# A nanobody against a helix-turn-helix transcriptional regulator

The target, a helix-turn-helix transcriptional regulator from Pseudomonadota (possibly a single domain of it): MMTKSKQYIAGQIGRCIAKRRLAANLTQDQVAESLGIGYEAVSRMERGVTIPTIIRLAELADIFGCGIQELIIESSTRADDQSEQIRSMLAQLSKDDRKIILDTVETLYLRLKSP

The starting binder, a nanobody of 126 residues: QVQLVESGGGLVQAGGSLRLSCAASGNIDDLIRVGWYRQTPGSQRELVATIIMDRSDDAGNTNYVDSVKGRFTISGDNAKNTVYLQMSSLKPEDTAVYYCNLINPLSTSSGEGNYWGQGTQVTVSS

The predicted pose of the binder on its target:
């Protein structure tokens, strides 16, 4: 029997797997075929009934064309787009100028986060 | 079971706009993928746009085929289980039957649910 913590983690990972598979426009059958397993095993992972191994997560990440962390930590697509925008801007700046931006963002974040 | 009801098709002049709606009812998962596809006679259905809708309050993940980027916008309303395709700057080559597709990934042991609407005609005159 899975503990509450395991159930939560399994559910979170399962949701991330489903979300990335859907974003890759793949069916559960297609993923199962790529892994050499039954589609029921894919379905069980996505429903949070089983927790995949780290090796299995790496295989899934390769199939979906994403990072393994995207299968563990749920993230917003809008936030991901905004983060990429910021990354691109930072890449065009010197080390010192990046620090100015990061300090400014942190200051604003802390102010807005506080009630 | 899931039922999809499409609406909003019709005849429009080139340069005009239309808004397609896809209303979903039935047993719909908290996480779904909804796509708009289009088909002309003698061709395979082609993907136009997709949105991943998540009832946990995340913004939708959208994707578009290159030929409609900047002209079409897909959006969703979780409260109404409805997905919209706003089509702007329409061209004669956008003329097709548009189909709504919904994927329920957490369906039973018989696999994920894959549902299609009846299609709605969009005709763009020059």
């Amino acid at each position: 029997m899975m503990t509450k913590s395991k159930q939560y983690i399994a559910g979170q990972i399962g949701r991330c797997i489903a979300k990335r598979r859907l974003a890759a426009n793949l069916t559960q059958d297609q993923v199962a075929e790529s892994l050499g397993i039954g589609y029921e095993a894919v379905s069980r992972m996505e429903r949070g009934v089983t927790i995949p191994t780290i090796i299995r997560l790496a295989e899934l990440a390769d199939i979906f064309g994403c990072g393994i962390q995207e299968l563990i930590i749920e993230s917003s697509t809008r936030a991901d787009d905004q983060s990429e925008q910021i990354r691109s801007m930072l890449a065009q700046l010197s080390k010192d100028d990046r620090k100015i931006i990061l300090d400014t963002v942190e200051t604003l974040y802390l102010r807005l986060k506080s009630p | 079971q899931v039922q999809l009801v499409e609406s909003g098709g019709g005849l429009v002049q080139a340069g005009g706009s239309l808004r397609l709606s896809c209303a979903a009812s039935g047993n719909i998962d908290d996480l779904i993928r909804v796509g708009w596809y289009r088909q002309t006679p003698g061709s395979q259905r082609e993907l136009v746009a997709t949105i991943i809708m998540d009832r946990s309050d995340d913004a939708g993940n959208t994707n578009y085929v290159d030929s409609v980027k900047g002209r079409f916008t897909i959006s969703g309303d979780n409260a109404k289980n409805t997905v919209y395709l706003q089509m702007s700057s329409l061209k004669p080559e956008d003329t097709a039957v548009y189909y709504c597709n919904l994927i329920n990934p957490l369906s039973t042991s018989s696999g994920e649910g894959n549902y299609w609407g009846q299609g709605t005609q969009v005709t763009v005159s020059s």

Residues were numbered sequentially along each chain, without an antibody numbering scheme. The site centred on the target helix bearing R15, A18, K19, R21, L22 and A23, and extended to its N25, Q28, Y39 and E46. At the start, the binder's L31, R33, I52, I103 and P105 gathered around target L22, while its D54 paired with target R15 and K19.

Structures and effects on binding alike were computed judgements of a predicted interface, not measurements. Each round altered the best design so far, the incumbent, and was compared with it.

Round 1. The binder received R to L at position 33 in CDR1 and I to M at position 103 in CDR3. The pair was predicted to destabilize the complex severely, and the starting design stayed. Both original residues had rested against target L22, and R33 had also hydrogen-bonded to target N25, which a leucine side chain cannot do. The variant had no reliable binding pose, however, so its contacts could not explain the result.

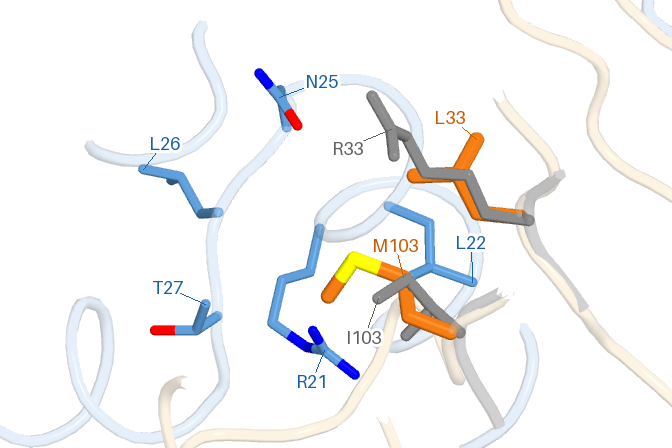
R to L at 33 and I to M at 103, laid onto the earlier design's pose near target L22 and N25, with old side chains gray, new ones orange and target residues blue. Here and below, any dashes link polar atoms that lie close in one sampled model; a bond that most other predictions lack is treated as absent in the text.

Round 2. D to N at position 58 in CDR2 came with E to H at position 112 in CDR3. A large destabilization was predicted, and neither was kept. Binder D58 had lacked a steady partner, whereas E112 had formed a salt bridge with target R21 and contacted target Q28. Removing two negative charges may have been unfavourable at a site rich in basic residues, but the variant could not be placed with confidence and the cause remained open.

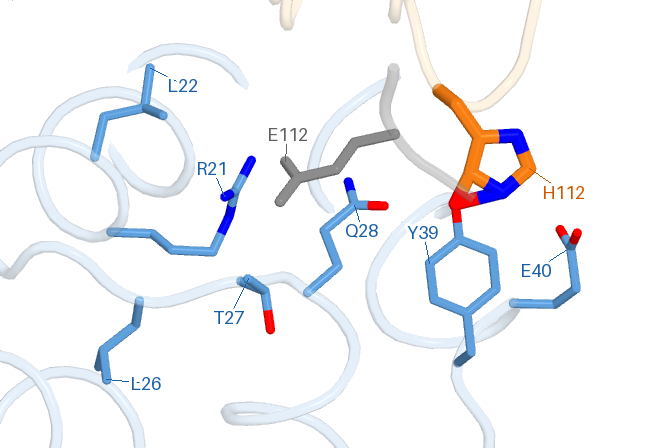
E to H at 112, with target R21 and Q28.

Round 3. CDR3 took three replacements: P to R at position 105, L to H at position 106 and T to P at position 108. Together they were predicted to stabilize the complex greatly, and the variant became the incumbent. The pose shifted. Binder P105 had lain against target A18 and L22, with a backbone hydrogen bond to Q28. The arginine lay along target R15 and A18, despite the like charge of R15, and made hydrogen bonds from its own backbone to R21 and to the backbone of E46. Binder residue 106 moved from target E46 to Y39. Where T108 had made no steady contact, the proline packed on target Y39 and joined D29 backbone to backbone.

The binder's unchanged S107 gained hydrogen bonds to target R21 and the Q28 backbone, although the salt bridges from binder E112 to R21 and D54 to K19 disappeared. A better-seated loop probably outweighed those losses, but no single replacement could be credited.

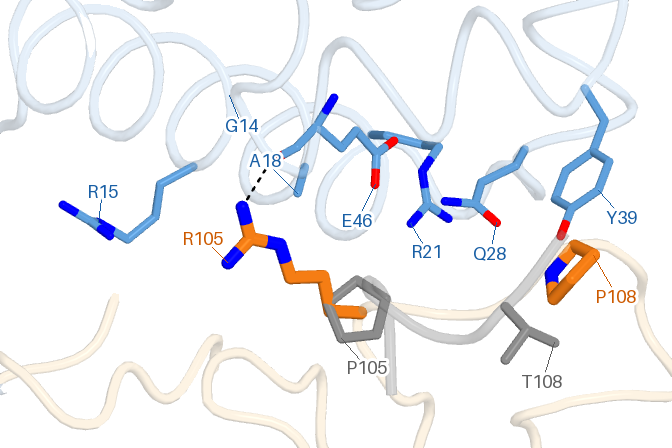
P to R at 105 and T to P at 108, with target R15, A18, R21, Q28, Y39 and E46.

Round 4. R to L at position 33, made alone, was predicted to destabilize the complex and was dropped. The arginine had touched target L22 and N25 and hydrogen-bonded to the latter. The shorter leucine kept only L22, and binder I52 lost its own contact with that residue. Leaving N25 without a partner was the likely cost.

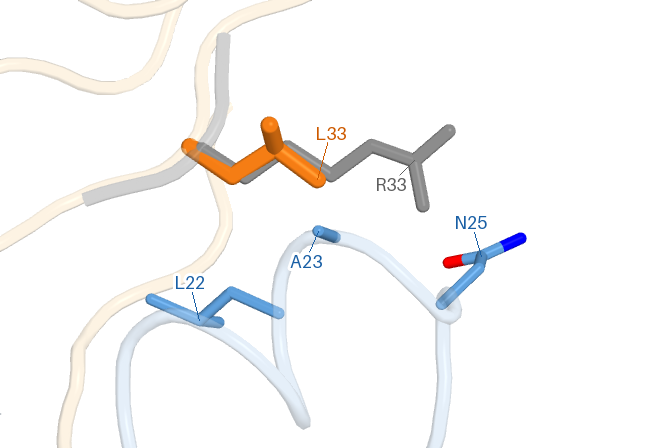
R to L at 33, with target L22, A23 and N25.

Round 5. R to L at position 33 was combined with D to E at position 58. The prediction was a less stable complex, so the incumbent stood. Leucine again failed to reach target N25. Binder D58 formed a salt bridge with target R78 in the incumbent, but the longer glutamate only grazed it, despite carrying the same charge. A regained salt bridge from binder D54 to target K19 apparently did not compensate.

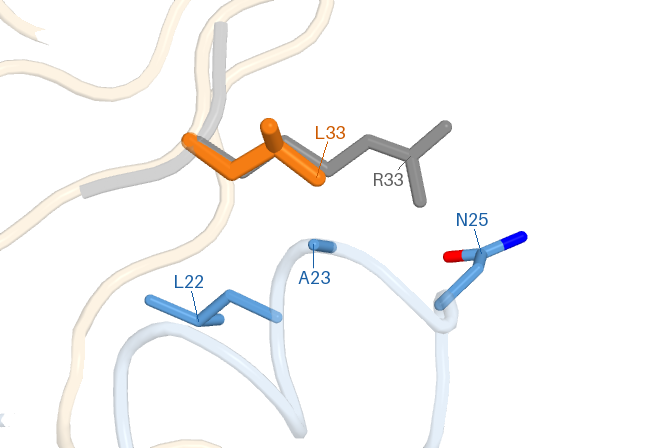
R to L at 33, beside target L22 and N25.

Round 6. This variant carried R to L at position 33, S to D at position 56 in CDR2 and D to E at position 58. It was predicted to destabilize the complex and was set aside. Binder S56 had had no steady partner, and the aspartate paired with target R15. Meanwhile L33 missed target N25 and E58 lost R78 altogether. The missing N25 contact, shared with the previous two rounds, was the simplest explanation.

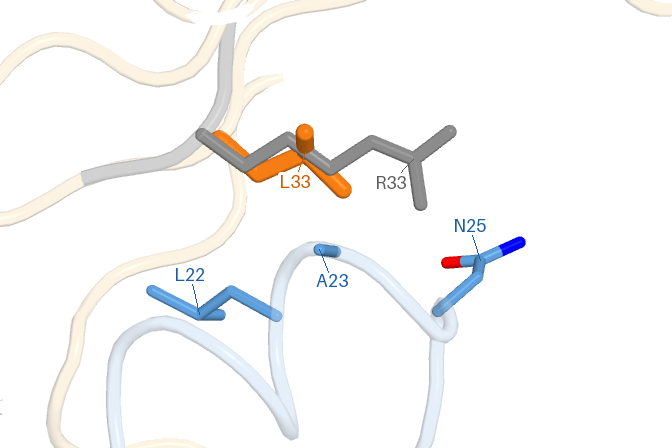
R to L at 33, shown against target L22, A23 and N25.

Round 7. In CDR3, P to N at position 108 accompanied S to Y at position 109. These were predicted to destabilize the complex sharply and went no further. Binder S109 had only brushed target T27 and D29, whereas the tyrosine packed on D29 and Q30 and gained hydrogen bonds involving D29 and E33. The asparagine, however, gave up the proline's packing on target Y39 and backbone bond to D29, and binder S107 lost its bond to target R21. The rigid proline may have held the loop in a shape that mattered more than the added contacts.

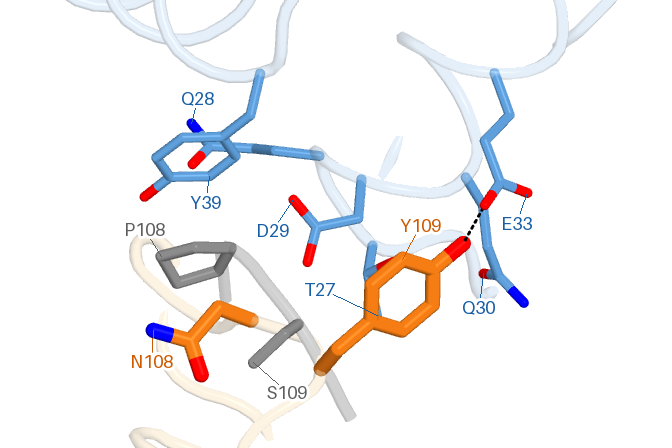
P to N at 108 and S to Y at 109, with target D29, Q30, E33 and Y39.

Round 8. I to S at position 32 in CDR1 was predicted to stabilize the complex, giving a new incumbent. Neither side chain made more than glancing contact with target L22, so direct contacts did not explain the gain. The neighbouring binder L31 moved from target A18 and L22 toward R15, and binder D54 recovered its salt bridge with target K19. The small polar residue may have let CDR1 settle differently.

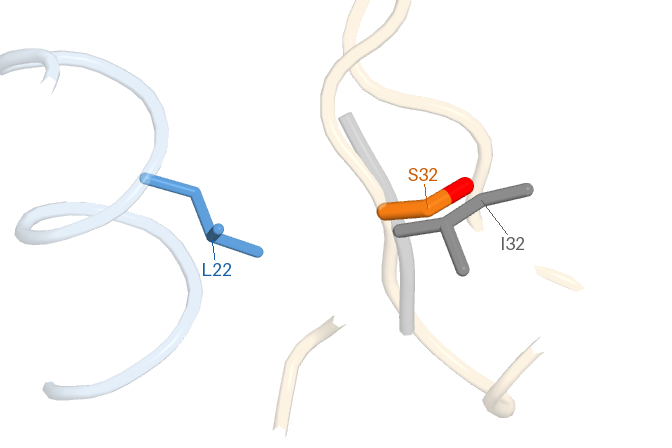
I to S at 32, with target L22.

Round 9. S to D at position 56 was paired with R to A at position 105. The modelled complex was destabilized, and both were discarded. Binder S56, which now hydrogen-bonded to target R15, gave way to a salt bridge with the same residue. The alanine kept its backbone bond to target R21 and touched L22, but lost the arginine's contacts with R15, A18 and the E46 backbone. Binder S107 also lost its bonds to target R21 and Q28, suggesting that the long side chain helped to position the loop.

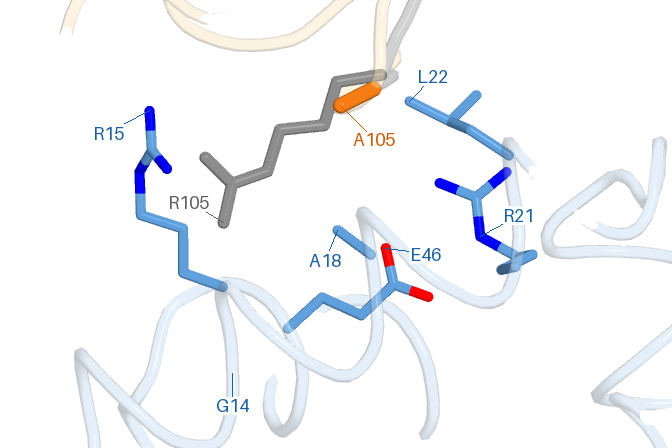
R to A at 105, with target R15, A18, R21, L22 and E46.

Round 10. On its own, S to D at position 56 was predicted to leave stability essentially unchanged, and the serine was retained. A salt bridge replaced the hydrogen bond to target R15, perhaps an even trade given the cost of stripping water from charged groups. This pointed to the alanine at binder position 105 as the source of the previous round's loss.

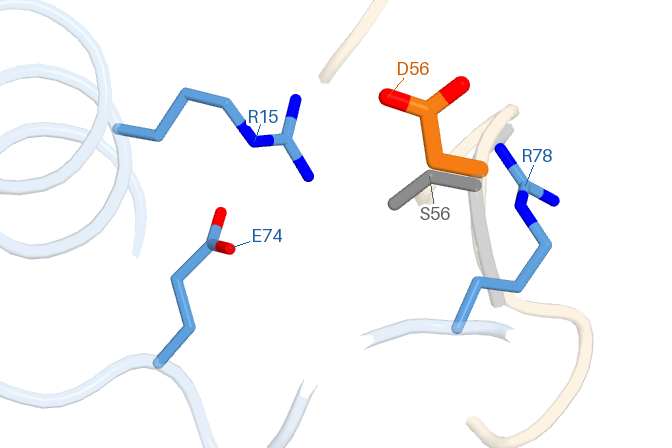
S to D at 56, with target R15, E74 and R78.

Round 11. The replacements were D to Y at position 57 in CDR2 and P to S at position 108. Predicted stability fell steeply, and the incumbent remained. The aspartate had touched target S76, while the tyrosine lay against E74. The serine lost the proline's hold on target Y39 and the D29 backbone, and binder S107 lost both its hydrogen bonds. The resemblance to round 7 implicated the removal of proline, although neither round isolated it.

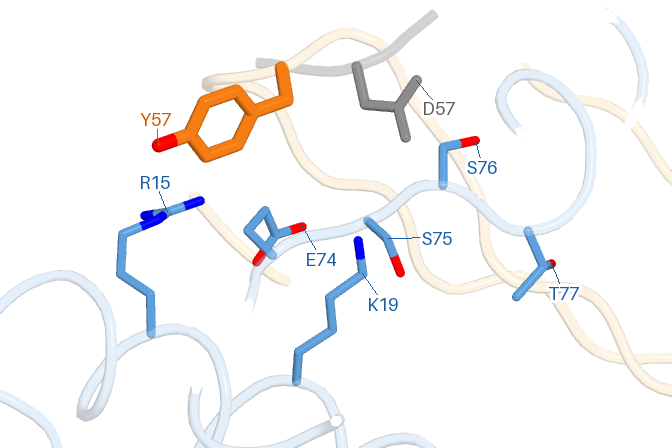
D to Y at 57, with target E74 and S76.

Round 12. I to V at position 52 in CDR2 was predicted to destabilize the complex and was not adopted. The isoleucine had spanned target K19, L22 and A23, while valine, one carbon smaller, reached only A23. This hydrophobic patch on the helix evidently needed the extra reach.

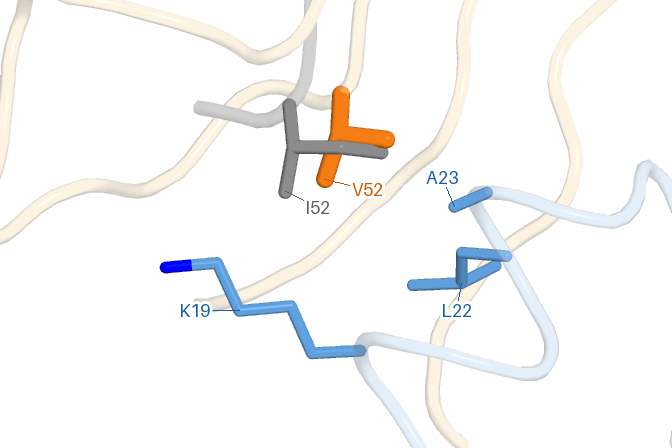
I to V at 52, with target K19, L22 and A23.

Round 13. I to F at position 52 was made alongside two CDR3 replacements, N to G at position 104 and P to D at position 108. The set was predicted to destabilize the complex heavily and was rejected. Binder I52 and P108 had both been well engaged, while N104 had just skimmed target L22. No dependable pose emerged. Crowding by phenylalanine, a looser loop and an aspartate near target D29 were all possible causes.

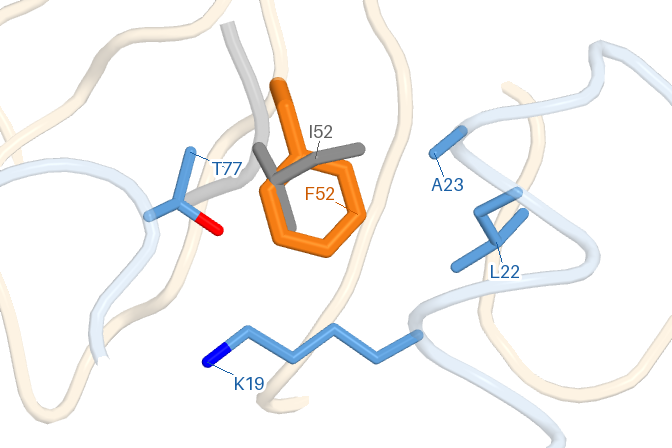
I to F at 52, with target K19, L22 and A23.

Round 14. The single replacement D to R at position 58 brought a large predicted destabilization, leaving the incumbent in place. The aspartate by then lay only loosely against target R78, and the variant could not be positioned reliably. Repulsion between the two arginines was a plausible cause, though no modelled contact showed it.

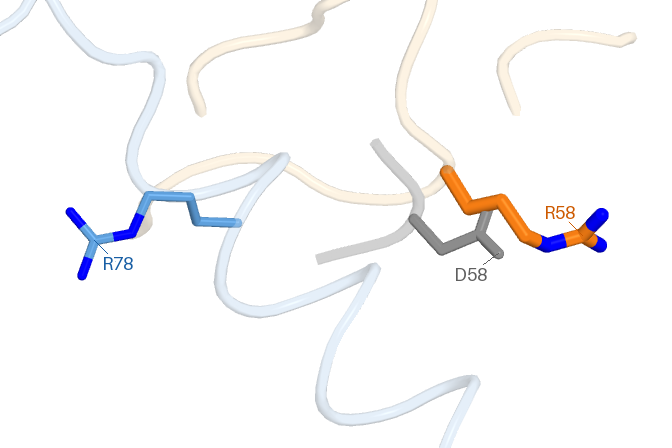
D to R at 58, with target R78.

Round 15. R to L at position 33 and I to M at position 103 were applied to the incumbent. They were predicted to stabilize the complex, and both were kept. Binder R33 no longer hydrogen-bonded to target N25 in this background, and leucine preserved its packing on both L22 and N25. Where I103 had touched only target L22, the flexible methionine extended to N25, L26 and T27. The binder's framework Y37 also gained a hydrogen bond to N25. The same pair had been strongly disfavoured in round 1, so its value apparently depended on the intervening changes in CDR3 and CDR1.

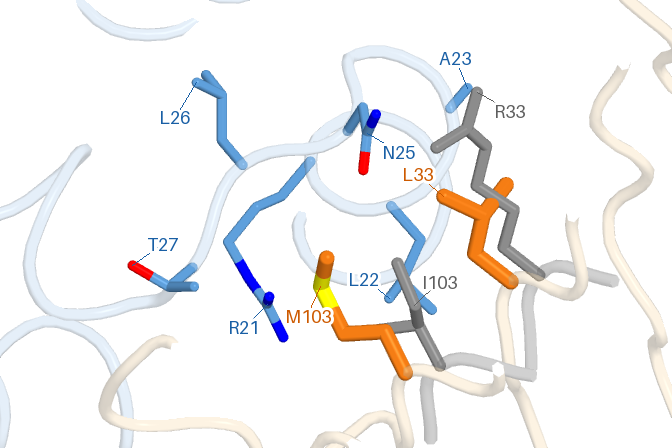
I to M at 103 and R to L at 33, with target L22, N25, L26 and T27.

The design from round 15 was the best overall: QVQLVESGGGLVQAGGSLRLSCAASGNIDDLSLVGWYRQTPGSQRELVATIIMDRSDDAGNTNYVDSVKGRFTISGDNAKNTVYLQMSSLKPEDTAVYYCNLMNRHSPSSGEGNYWGQGTQVTVSS

It carried S32, L33, M103, R105, H106 and P108. Its modelled interface was confident, and it was predicted to form a far more stable complex than the starting design.

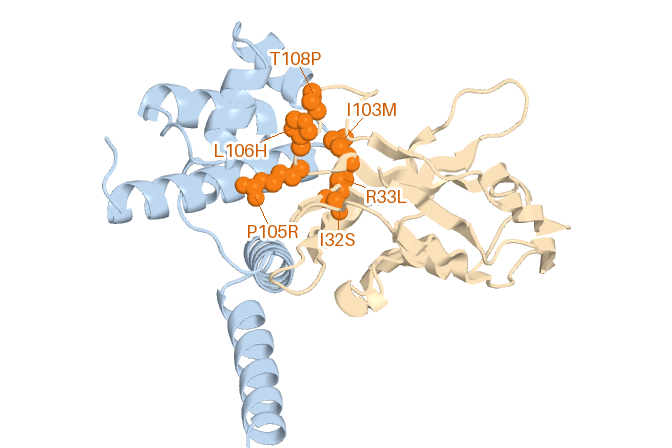
The final complex, with the target pale blue, the binder pale orange and side chains that differ from the start as orange spheres.

The predictions favoured a binder that covered target L22 and its neighbours with aliphatic side chains: isoleucine rather than valine at 52, and leucine at 33 together with methionine at 103, provided target N25 stayed engaged. In CDR3 they favoured a long arginine at 105 reaching the target's E46 backbone, serine at 107 bonding to R21 and Q28, and proline at 108 against Y39 and D29. The target's basic R15 and K19 suited acidic or polar partners, supplied by binder D30, D54 and S56, while serine was preferred to isoleucine at 32. The predictions argued against shortening binder residue 52 or 105 and against placing a positive charge at 58 near target R78, and every variant that gave up the proline at 108 fared much worse.